The surface that this nanobody covered was a patchwork of loops and strands on a bacterial Rieske domain-containing protein. It offered a tryptophan, a tyrosine beside a proline, some small loop residues and a few charged side chains.

Here was our target: MKWIKVADGEIPKTDGIRKIKIGGKHVCIIRHGDKLHATSVRCPHAGADLSGGWCEEERLICPYHRHAFSLETGRGDPGQGDYITVYPLEERAGEWFIGMKESWLGSLFKT

And here was the starting binder: DVQLVESGGGLVQPGGSLRLSCAASESTFTSDPNAWYRQGPGEQRELVAVIFEGGKTHYADSVKGRFTISRDNAKNMVYLLMSNLRPEDTAVYYCNRAGLDPWGQGTQVTVSS

A model of the two together, with the target as the first chain:
């Protein structure tokens, strides 16, 4: 697990979704109900940018066809059969860090 | 290609009203959802409202009860009726196909005394 600092200006101050570039990836940083979450950006249904969506009842809602994903686990709602990546976030001495597993980039393409 | 052209922005007093319009360049105004987004000074673009093919809507909490999105499929038009405008509603407003590229030029709304 690599932990990368999220710049303070990239943390949402109020409920909302911010798309950032970190660790060579685009990531959604989400504030919802005074909790922070980090997810992948692309909706698996049609590739819509999830940073243009909204949150309801601890779920991220894709704006295109209303596919919904758990902010805690990334699993799609019942009947969807899909998921998004959820990245762990930790607060350390007033700064926020995102965790990325070293195997996430290489697991599919290892010989 | 579909182009979406925003209009109806302007300078308005706090408490005032404006109606924004979004015109599609082609009759490809389809089953796709249509949305209004806004970008304030120094901020990222944020969702304001979305309307789906069946007429279901969603609004950002900051505008709920004050803004109304509507669609006229016969005219290929989407509207945003804004009421009780506040200074924090000042932004460039964009019409978009629910977070898909491309984006238009937007229309400026300024709420100031």
């Amino acid at each position: 697990m690599k932990w990368i600092k999220v710049a303070d200006g990239e943390i949402p101050k109020t409920d909302g979704i911010r798309k950032i570039k970190i660790g060579g990836k685009h990531v959604c940083i989400i504030r919802h109900g005074d909790k922070l979450h980090a997810t992948s950006v692309r909706c698996p249904h049609a590739g819509a940018d999830l940073s243009g969506g909204w949150c309801e009842e601890e779920r991220l809602i894709c704006p295109y066809h209303r596919h919904a994903f758990s902010l805690e686990t990334g699993r799609g709602d019942p009947g969807q059969g899909d998921y998004i990546t959820v990245y762990p976030l930790e607060e350390r001495a007033g700064e926020w860090f995102i965790g990325m597993k070293e195997s996430w980039l290489g697991s599919l393409f290892k010989t | 290609d579909v182009q979406l052209v925003e209009s109806g922005g302007g300078l308005v007093q706090p408490g005032g009203s404006l109606r924004l319009s979004c015109a599609a360049s082609e009759s490809t105004f389809t089953s796709d959802p249509n949305a209004w987004y806004r970008q304030g000074p120094g901020e990222q673009r944020e969702l304001v409202a979305v309307i789906f093919e069946g007429g279901k809507t969603h609004y950002a909490d900051s505008v709920k009860g004050r803004f109304t999105i509507s669609r006229d499929n016969a005219k290929n038009m989407v509207y945003l009726l804004m009421s009780n405008l506040r200074p924090e509603d000042t932004a460039v407003y964009y019409c978009n196909r629910a977070g898909l590229d491309p984006w238009g030029q937007g229309t400026q709304v300024t709420v100031s005394s």

Every structure and binding effect came from computation, and none from measurement. Numbering ran sequentially along each chain, without an antibody scheme, and substitutions were always in the binder.

At the outset, the binder's CDR1 and CDR3 met target Y64, while CDR2 lay against target W54 and R66. The framework joined in, with Y37 on target G52, L47 on target W54, and Q44 on target R18 and K19. Each candidate was built on the best design so far, the parent sequence, and compared with it.

The first candidate, H58S/L100V, shortened a CDR2 histidine resting on target W54 and a CDR3 leucine touching target A48 and Y64. With these substitutions, the binder was predicted to grip far worse. No reliable pose emerged, perhaps because the smaller side chains covered too little surface.

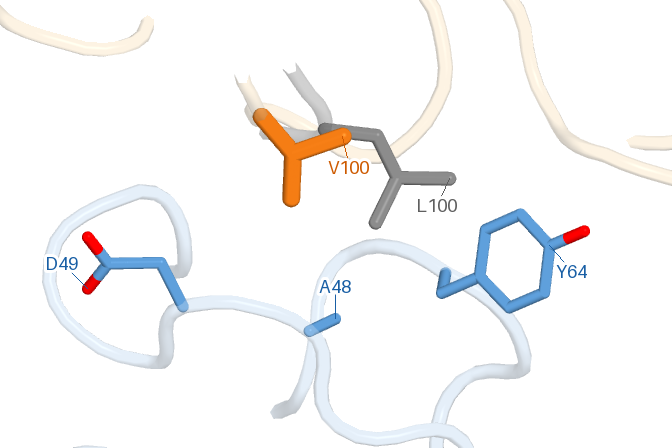
L100V overlaid on the parent's pose, with the old side chain gray, the new one orange, and target A48, D49 and Y64 blue. Here and below, any dashes link polar atoms that lie close in one sampled model; the discussion ignores those that don't recur across predictions.

Next, P33V/F52D/G99R changed all three loops. The proline had touched target Y64, the phenylalanine target W54 and R66, and the glycine had grazed target D49. For this binder, the set greatly hindered modelled binding. The arrangement was uncertain, and losing the aromatic ring was only one possible cause.

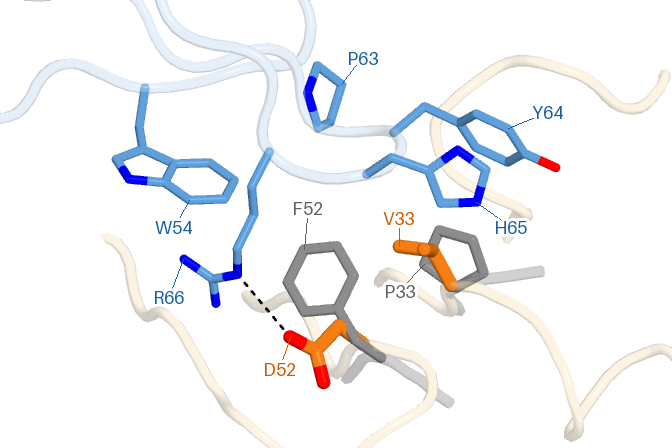
F52D and P33V near target W54, Y64 and R66.

F52L/K56R replaced that same phenylalanine and a CDR2 lysine lying near the like charge of target R66. It sharply weakened predicted binding, leaving no dependable pose. Leucine may have been a poor substitute for the ring, and arginine kept the positive charge.

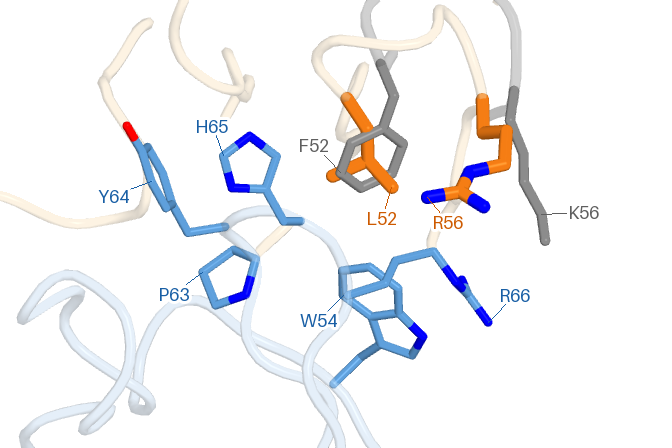
F52L and K56R near target W54, P63 and R66.

P33I/F52N/A98I altered the proline and phenylalanine again, plus a CDR3 alanine nestled against target P63 and Y64. The binder was expected to hold far less well. It could not be placed with confidence, so contacts offered no explanation.

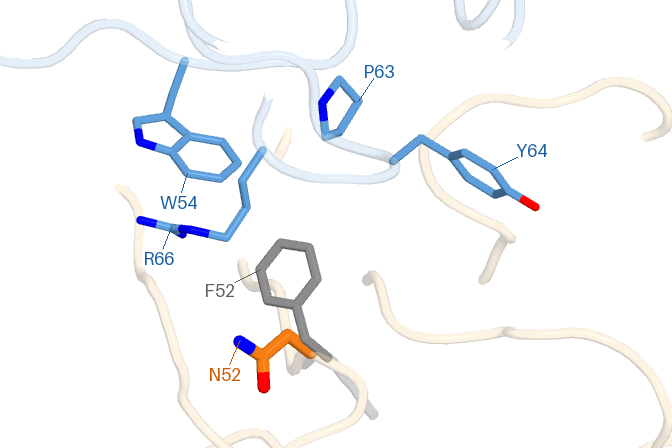
F52N overlaid on the parent's pose, beside target W54, P63 and R66.

A98W/L100M stayed within CDR3, where the old residues together touched target A48, P63 and Y64. The pair severely hindered computed binding. No convincing complex formed, and one guess was that tryptophan needed more room than alanine had occupied.

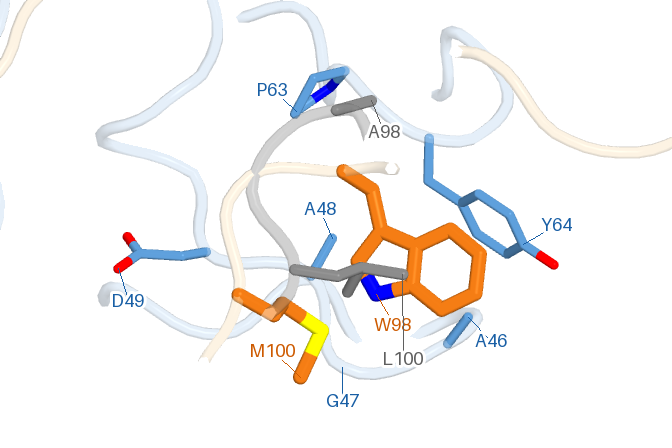
A98W and L100M near target A48, P63 and Y64.

P33D/L100F exchanged two nonpolar residues that leaned on target Y64. It greatly weakened modelled binding, and the pose was unresolved. A charge beside the tyrosine ring, or extra bulk in CDR3, could have been responsible.

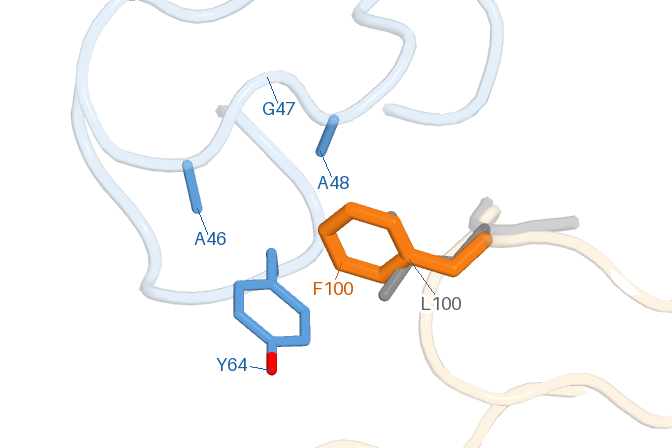
L100F overlaid on the parent's pose, beside target A48 and Y64.

S31K/F52Y changed a CDR1 serine with no lasting contact and added a hydroxyl to the ring against target W54 and R66. With this pair, the binder was predicted to grip far better, and it became the parent sequence. Binder Y52 rested on target R66 and hydrogen-bonded to the backbone of target P63. Binder K31 found no steady partner, so the tyrosine seemed the likelier contributor, although neither was tested alone.

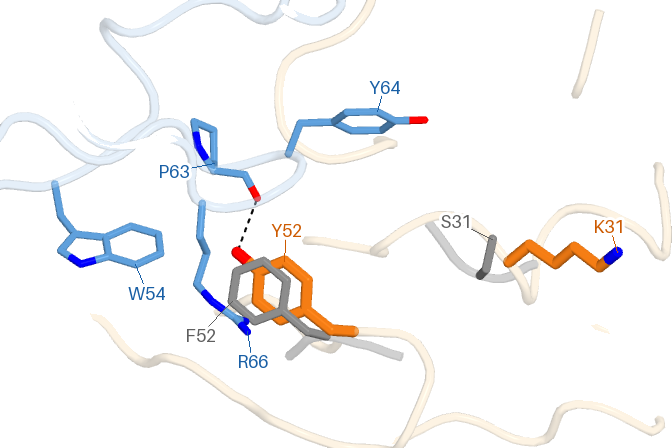
F52Y and S31K with target W54, P63, Y64 and R66.

Y52R/G99L then replaced that tyrosine and the CDR3 glycine, whose backbone now hydrogen-bonded to that of target D49. For this binder, the pair strongly hindered predicted binding. There was no trustworthy pose, though repulsion between the new arginine and target R66 was plausible.

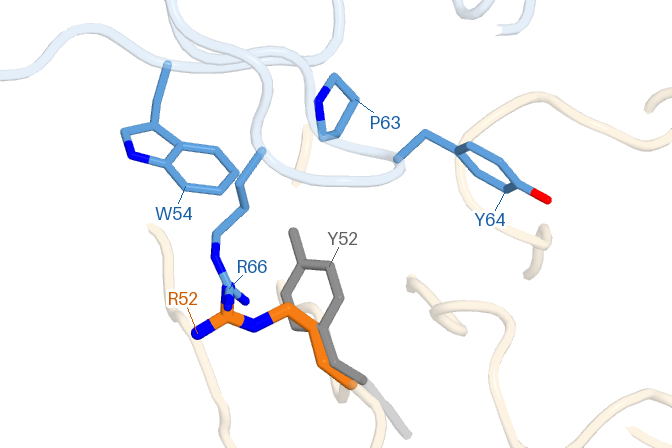
Y52R overlaid on the parent's pose, beside target P63 and R66.

V50D/K56D put acids in CDR2, where valine had touched target W54 and lysine target R66. It weakened computed binding a great deal, and placement was uncertain. An acid near arginine might have been attractive, but burying another against tryptophan may have cost more.

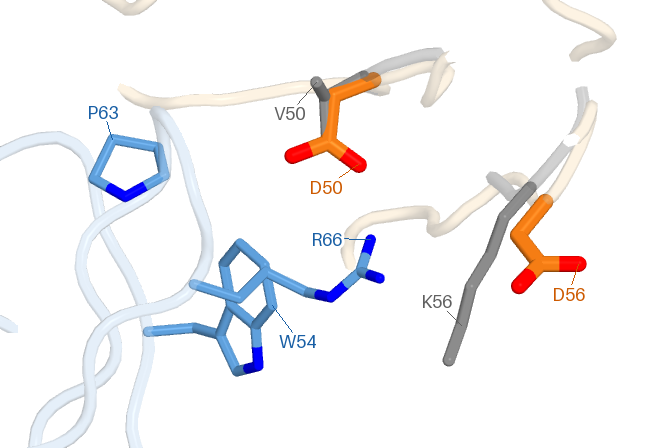
V50D and K56D overlaid on the parent's pose, beside target W54 and R66.

D32L/Y52D replaced a CDR1 aspartate hydrogen-bonded to target Y64, and the tyrosine at target P63 and R66. The modelled grip was worse. Binder L32 only brushed target Y64, and binder V50 left target W54. Binder D52 gained a salt bridge to target R66, and other contacts appeared at target H65 and R66, but apparently these did not repay the losses.

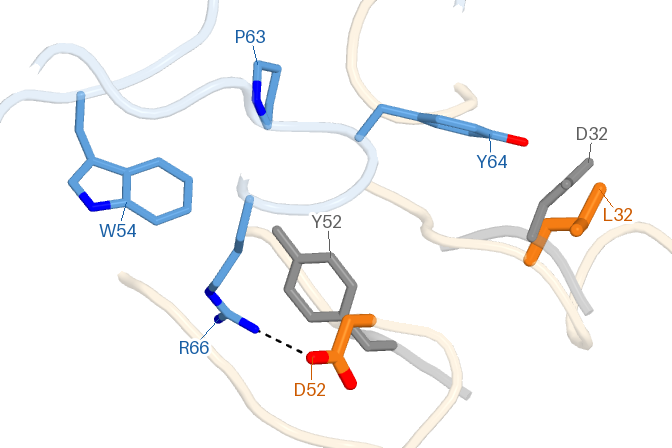
Y52D and D32L near target P63, Y64 and R66.

D32F/H58F/G99T changed residues that met target Y64, W54 and D49, respectively. Together they hindered predicted binding. Both phenylalanines kept their predecessors' partners, and the threonine lay against target D49, hydrogen-bonding to its backbone. However, the hydrogen bond to target Y64 vanished, as did binder V50's contact with target W54, which may have explained the decline.

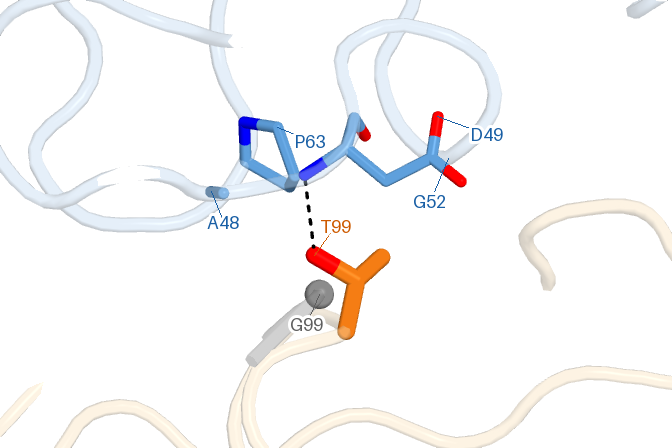
G99T near target A48, D49 and G52.

Y52L/R97Y/G99R replaced the tyrosine bonded to target P63, a CDR3 arginine grazing target Y64, and the glycine bonded to target D49. It markedly weakened modelled binding. The leucine still touched target R66, but both those bonds were gone, and the binder shifted, pulling its D32 and P33 off target Y64. A new hydrogen bond from binder H58 to target W54 seemed insufficient compensation.

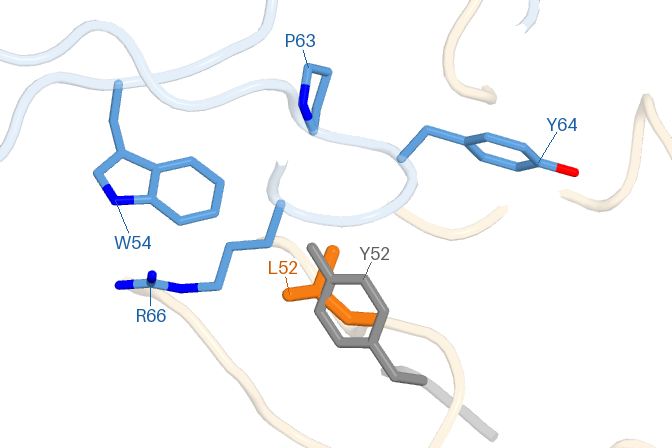
Y52L near target W54, P63, Y64 and R66.

G99N/D101E changed the glycine at target D49 and a CDR3 aspartate that scarcely reached target R42. With these, the binder was expected to grip worse. The asparagine bonded to the backbone of target D49 and touched target G52, while the glutamate had no stable partner. Those contacts did not clearly explain the drop.

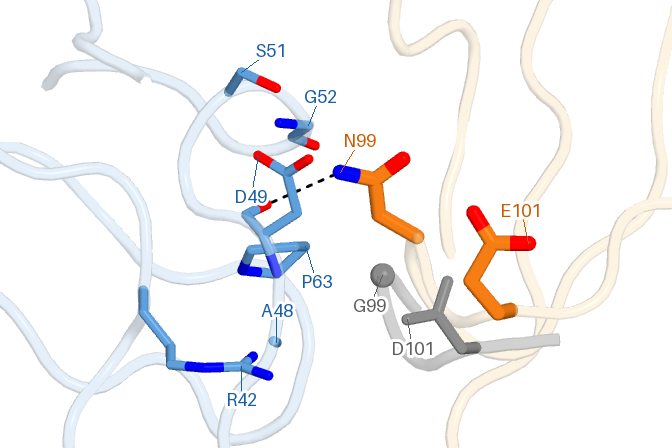
G99N and D101E with target R42, D49 and G52.

K56M/G99T exchanged the lysine beside target R66 and, again, the glycine at target D49. For this binder, the pair helped predicted binding, and both entered the parent sequence. Methionine lay against target R66 without a like charge, and threonine touched target D49 and bonded to its backbone. Relieved repulsion and added packing could each have contributed.

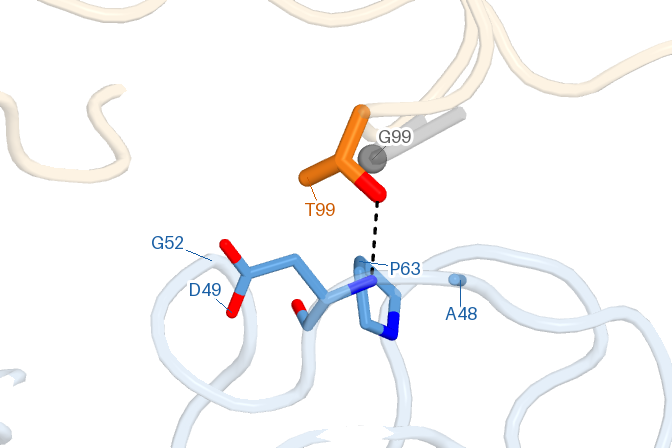
G99T beside target A48, D49, G52 and P63.

V50L/Y52Q altered the valine on target W54 and the tyrosine, which now touched target W54, P63 and R66. It greatly weakened computed binding. Leucine kept the tryptophan contact, and glutamine hydrogen-bonded to target R66 and the backbone of target P63 and Y64. Yet the binder moved, its Y37 leaving target G52 and its Q44 trading target K19 for I11 and K13. The new bonds seemingly came at the price of a poorer overall fit.

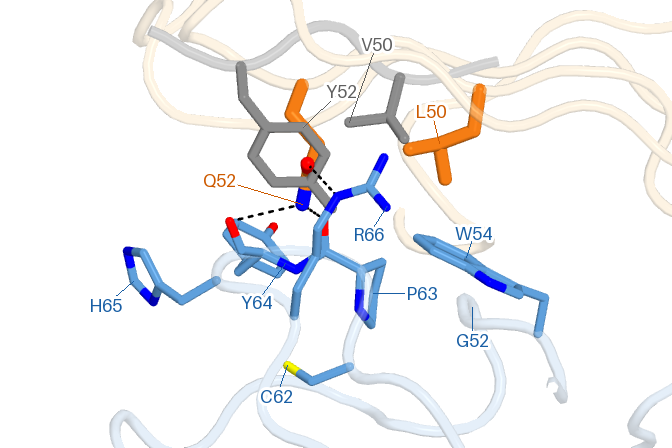
Y52Q and V50L near target W54, P63, Y64 and R66.

P33K/T99L replaced the proline against target Y64 and the threonine bonded to target D49. The predicted grip was far worse, with no credible pose. Leucine had no hydroxyl to offer, and lysine may have disturbed a loop that proline had stiffened.

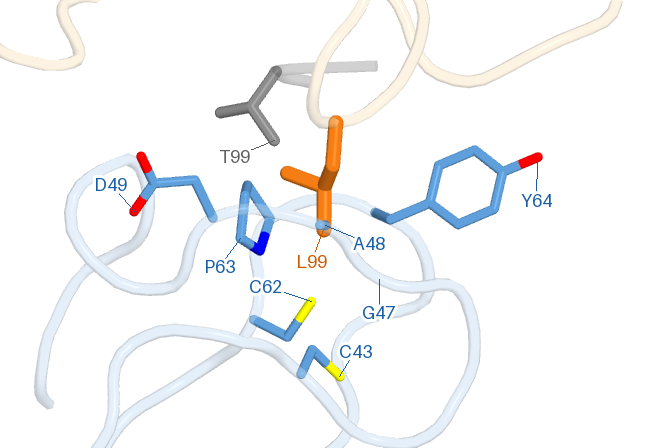
T99L overlaid on the parent's pose, beside target A48, D49 and P63.

D32Y/V50I enlarged the aspartate bonded to target Y64 and the valine on target W54. This hindered modelled binding. The new tyrosine touched target Y64 without the hydrogen bond, and isoleucine met target P63 instead. Binder H58 gained a bond to target W54, but contacts with target K19, A48 and D49 were lost, suggesting that the extra bulk unsettled the wider interface.

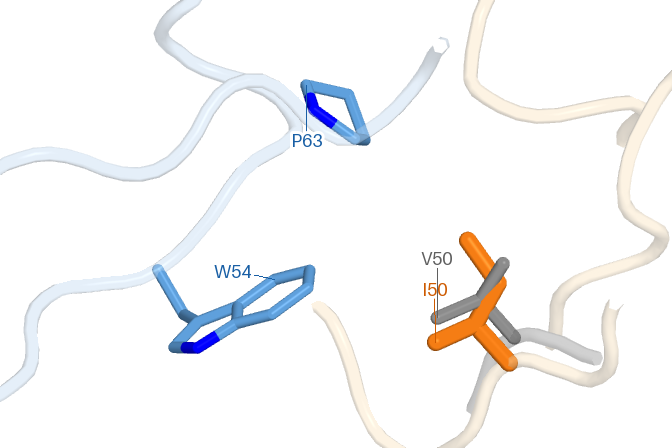
V50I near target W54 and P63.

N34T/L100I/D101G changed the leucine on target A48 and Y64, plus residues in CDR1 and CDR3 that lacked steady contacts. It strengthened predicted binding, and all three were carried forward. Isoleucine kept the same partners and the other two still had none, so the contacts left the gain unexplained. A subtle change in fit or loop shape was possible.

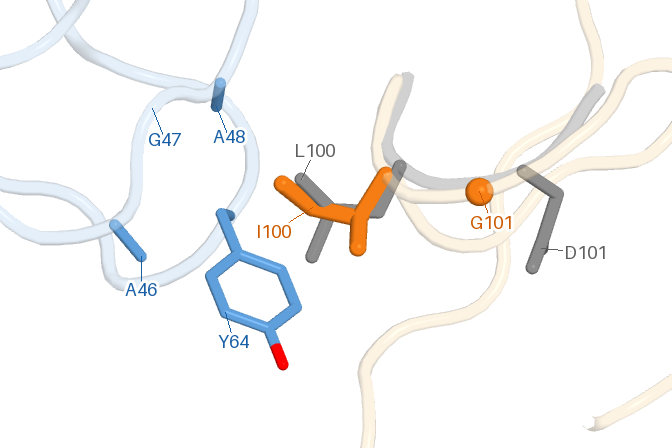
L100I and D101G with target A46, G47, A48 and Y64.

D32L/Y52T replaced the side chains hydrogen-bonded to target Y64 and P63. With this pair, the binder was predicted to grip far worse. No reliable pose remained, plausibly because those bonds and the aromatic ring went together.

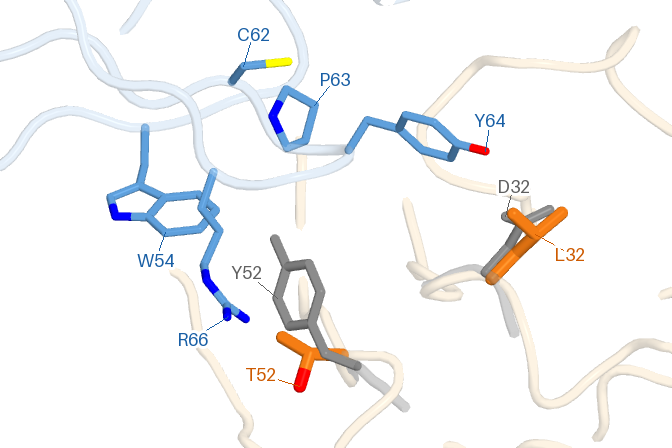
Y52T and D32L overlaid on the parent's pose, beside target P63, Y64 and R66.

The best design therefore carried S31K/N34T/F52Y/K56M/G99T/L100I/D101G. It was predicted to bind far better than the start, and its interface was modelled with confidence.

Its sequence was: DVQLVESGGGLVQPGGSLRLSCAASESTFTKDPTAWYRQGPGEQRELVAVIYEGGMTHYADSVKGRFTISRDNAKNMVYLLMSNLRPEDTAVYYCNRATIGPWGQGTQVTVSS

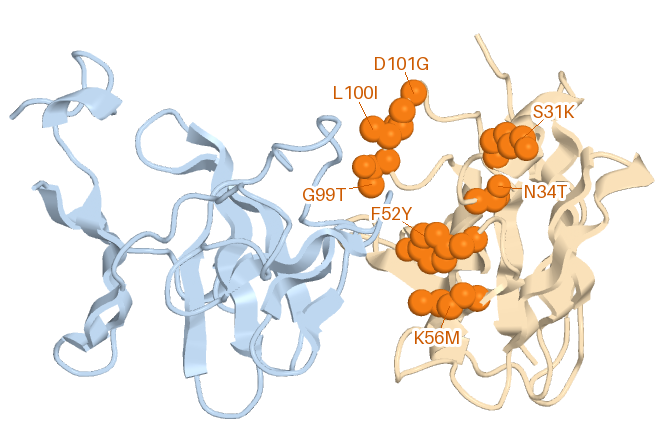
The whole final complex, with the target pale blue, the binder pale orange, and side chains differing from the start as orange spheres.

So what did this target want from a binder? In CDR2, the predictions favored tyrosine at 52, able to lie against target P63 and R66 while bonding to the proline's backbone, and neutral methionine at 56. Around target Y64, they favored the binder's hydrogen-bonding D32, rigid P33, small A98 and branched I100, with binder T99 engaging target D49. Binder L47, V50 and H58 covered target W54, and framework Y37 and Q44, never varied, held the target backbone.

The predictions went against every candidate that removed the ring at binder position 52, replaced binder D32, P33, V50, H58 or A98, or put leucine or arginine at 99. Because substitutions always came in groups, those warnings belonged to combinations more firmly than to single residues. Overall, the favored designs made modest changes at the interface and kept its existing anchors, whereas new polar contacts gained at those anchors' expense went with weaker predicted binding.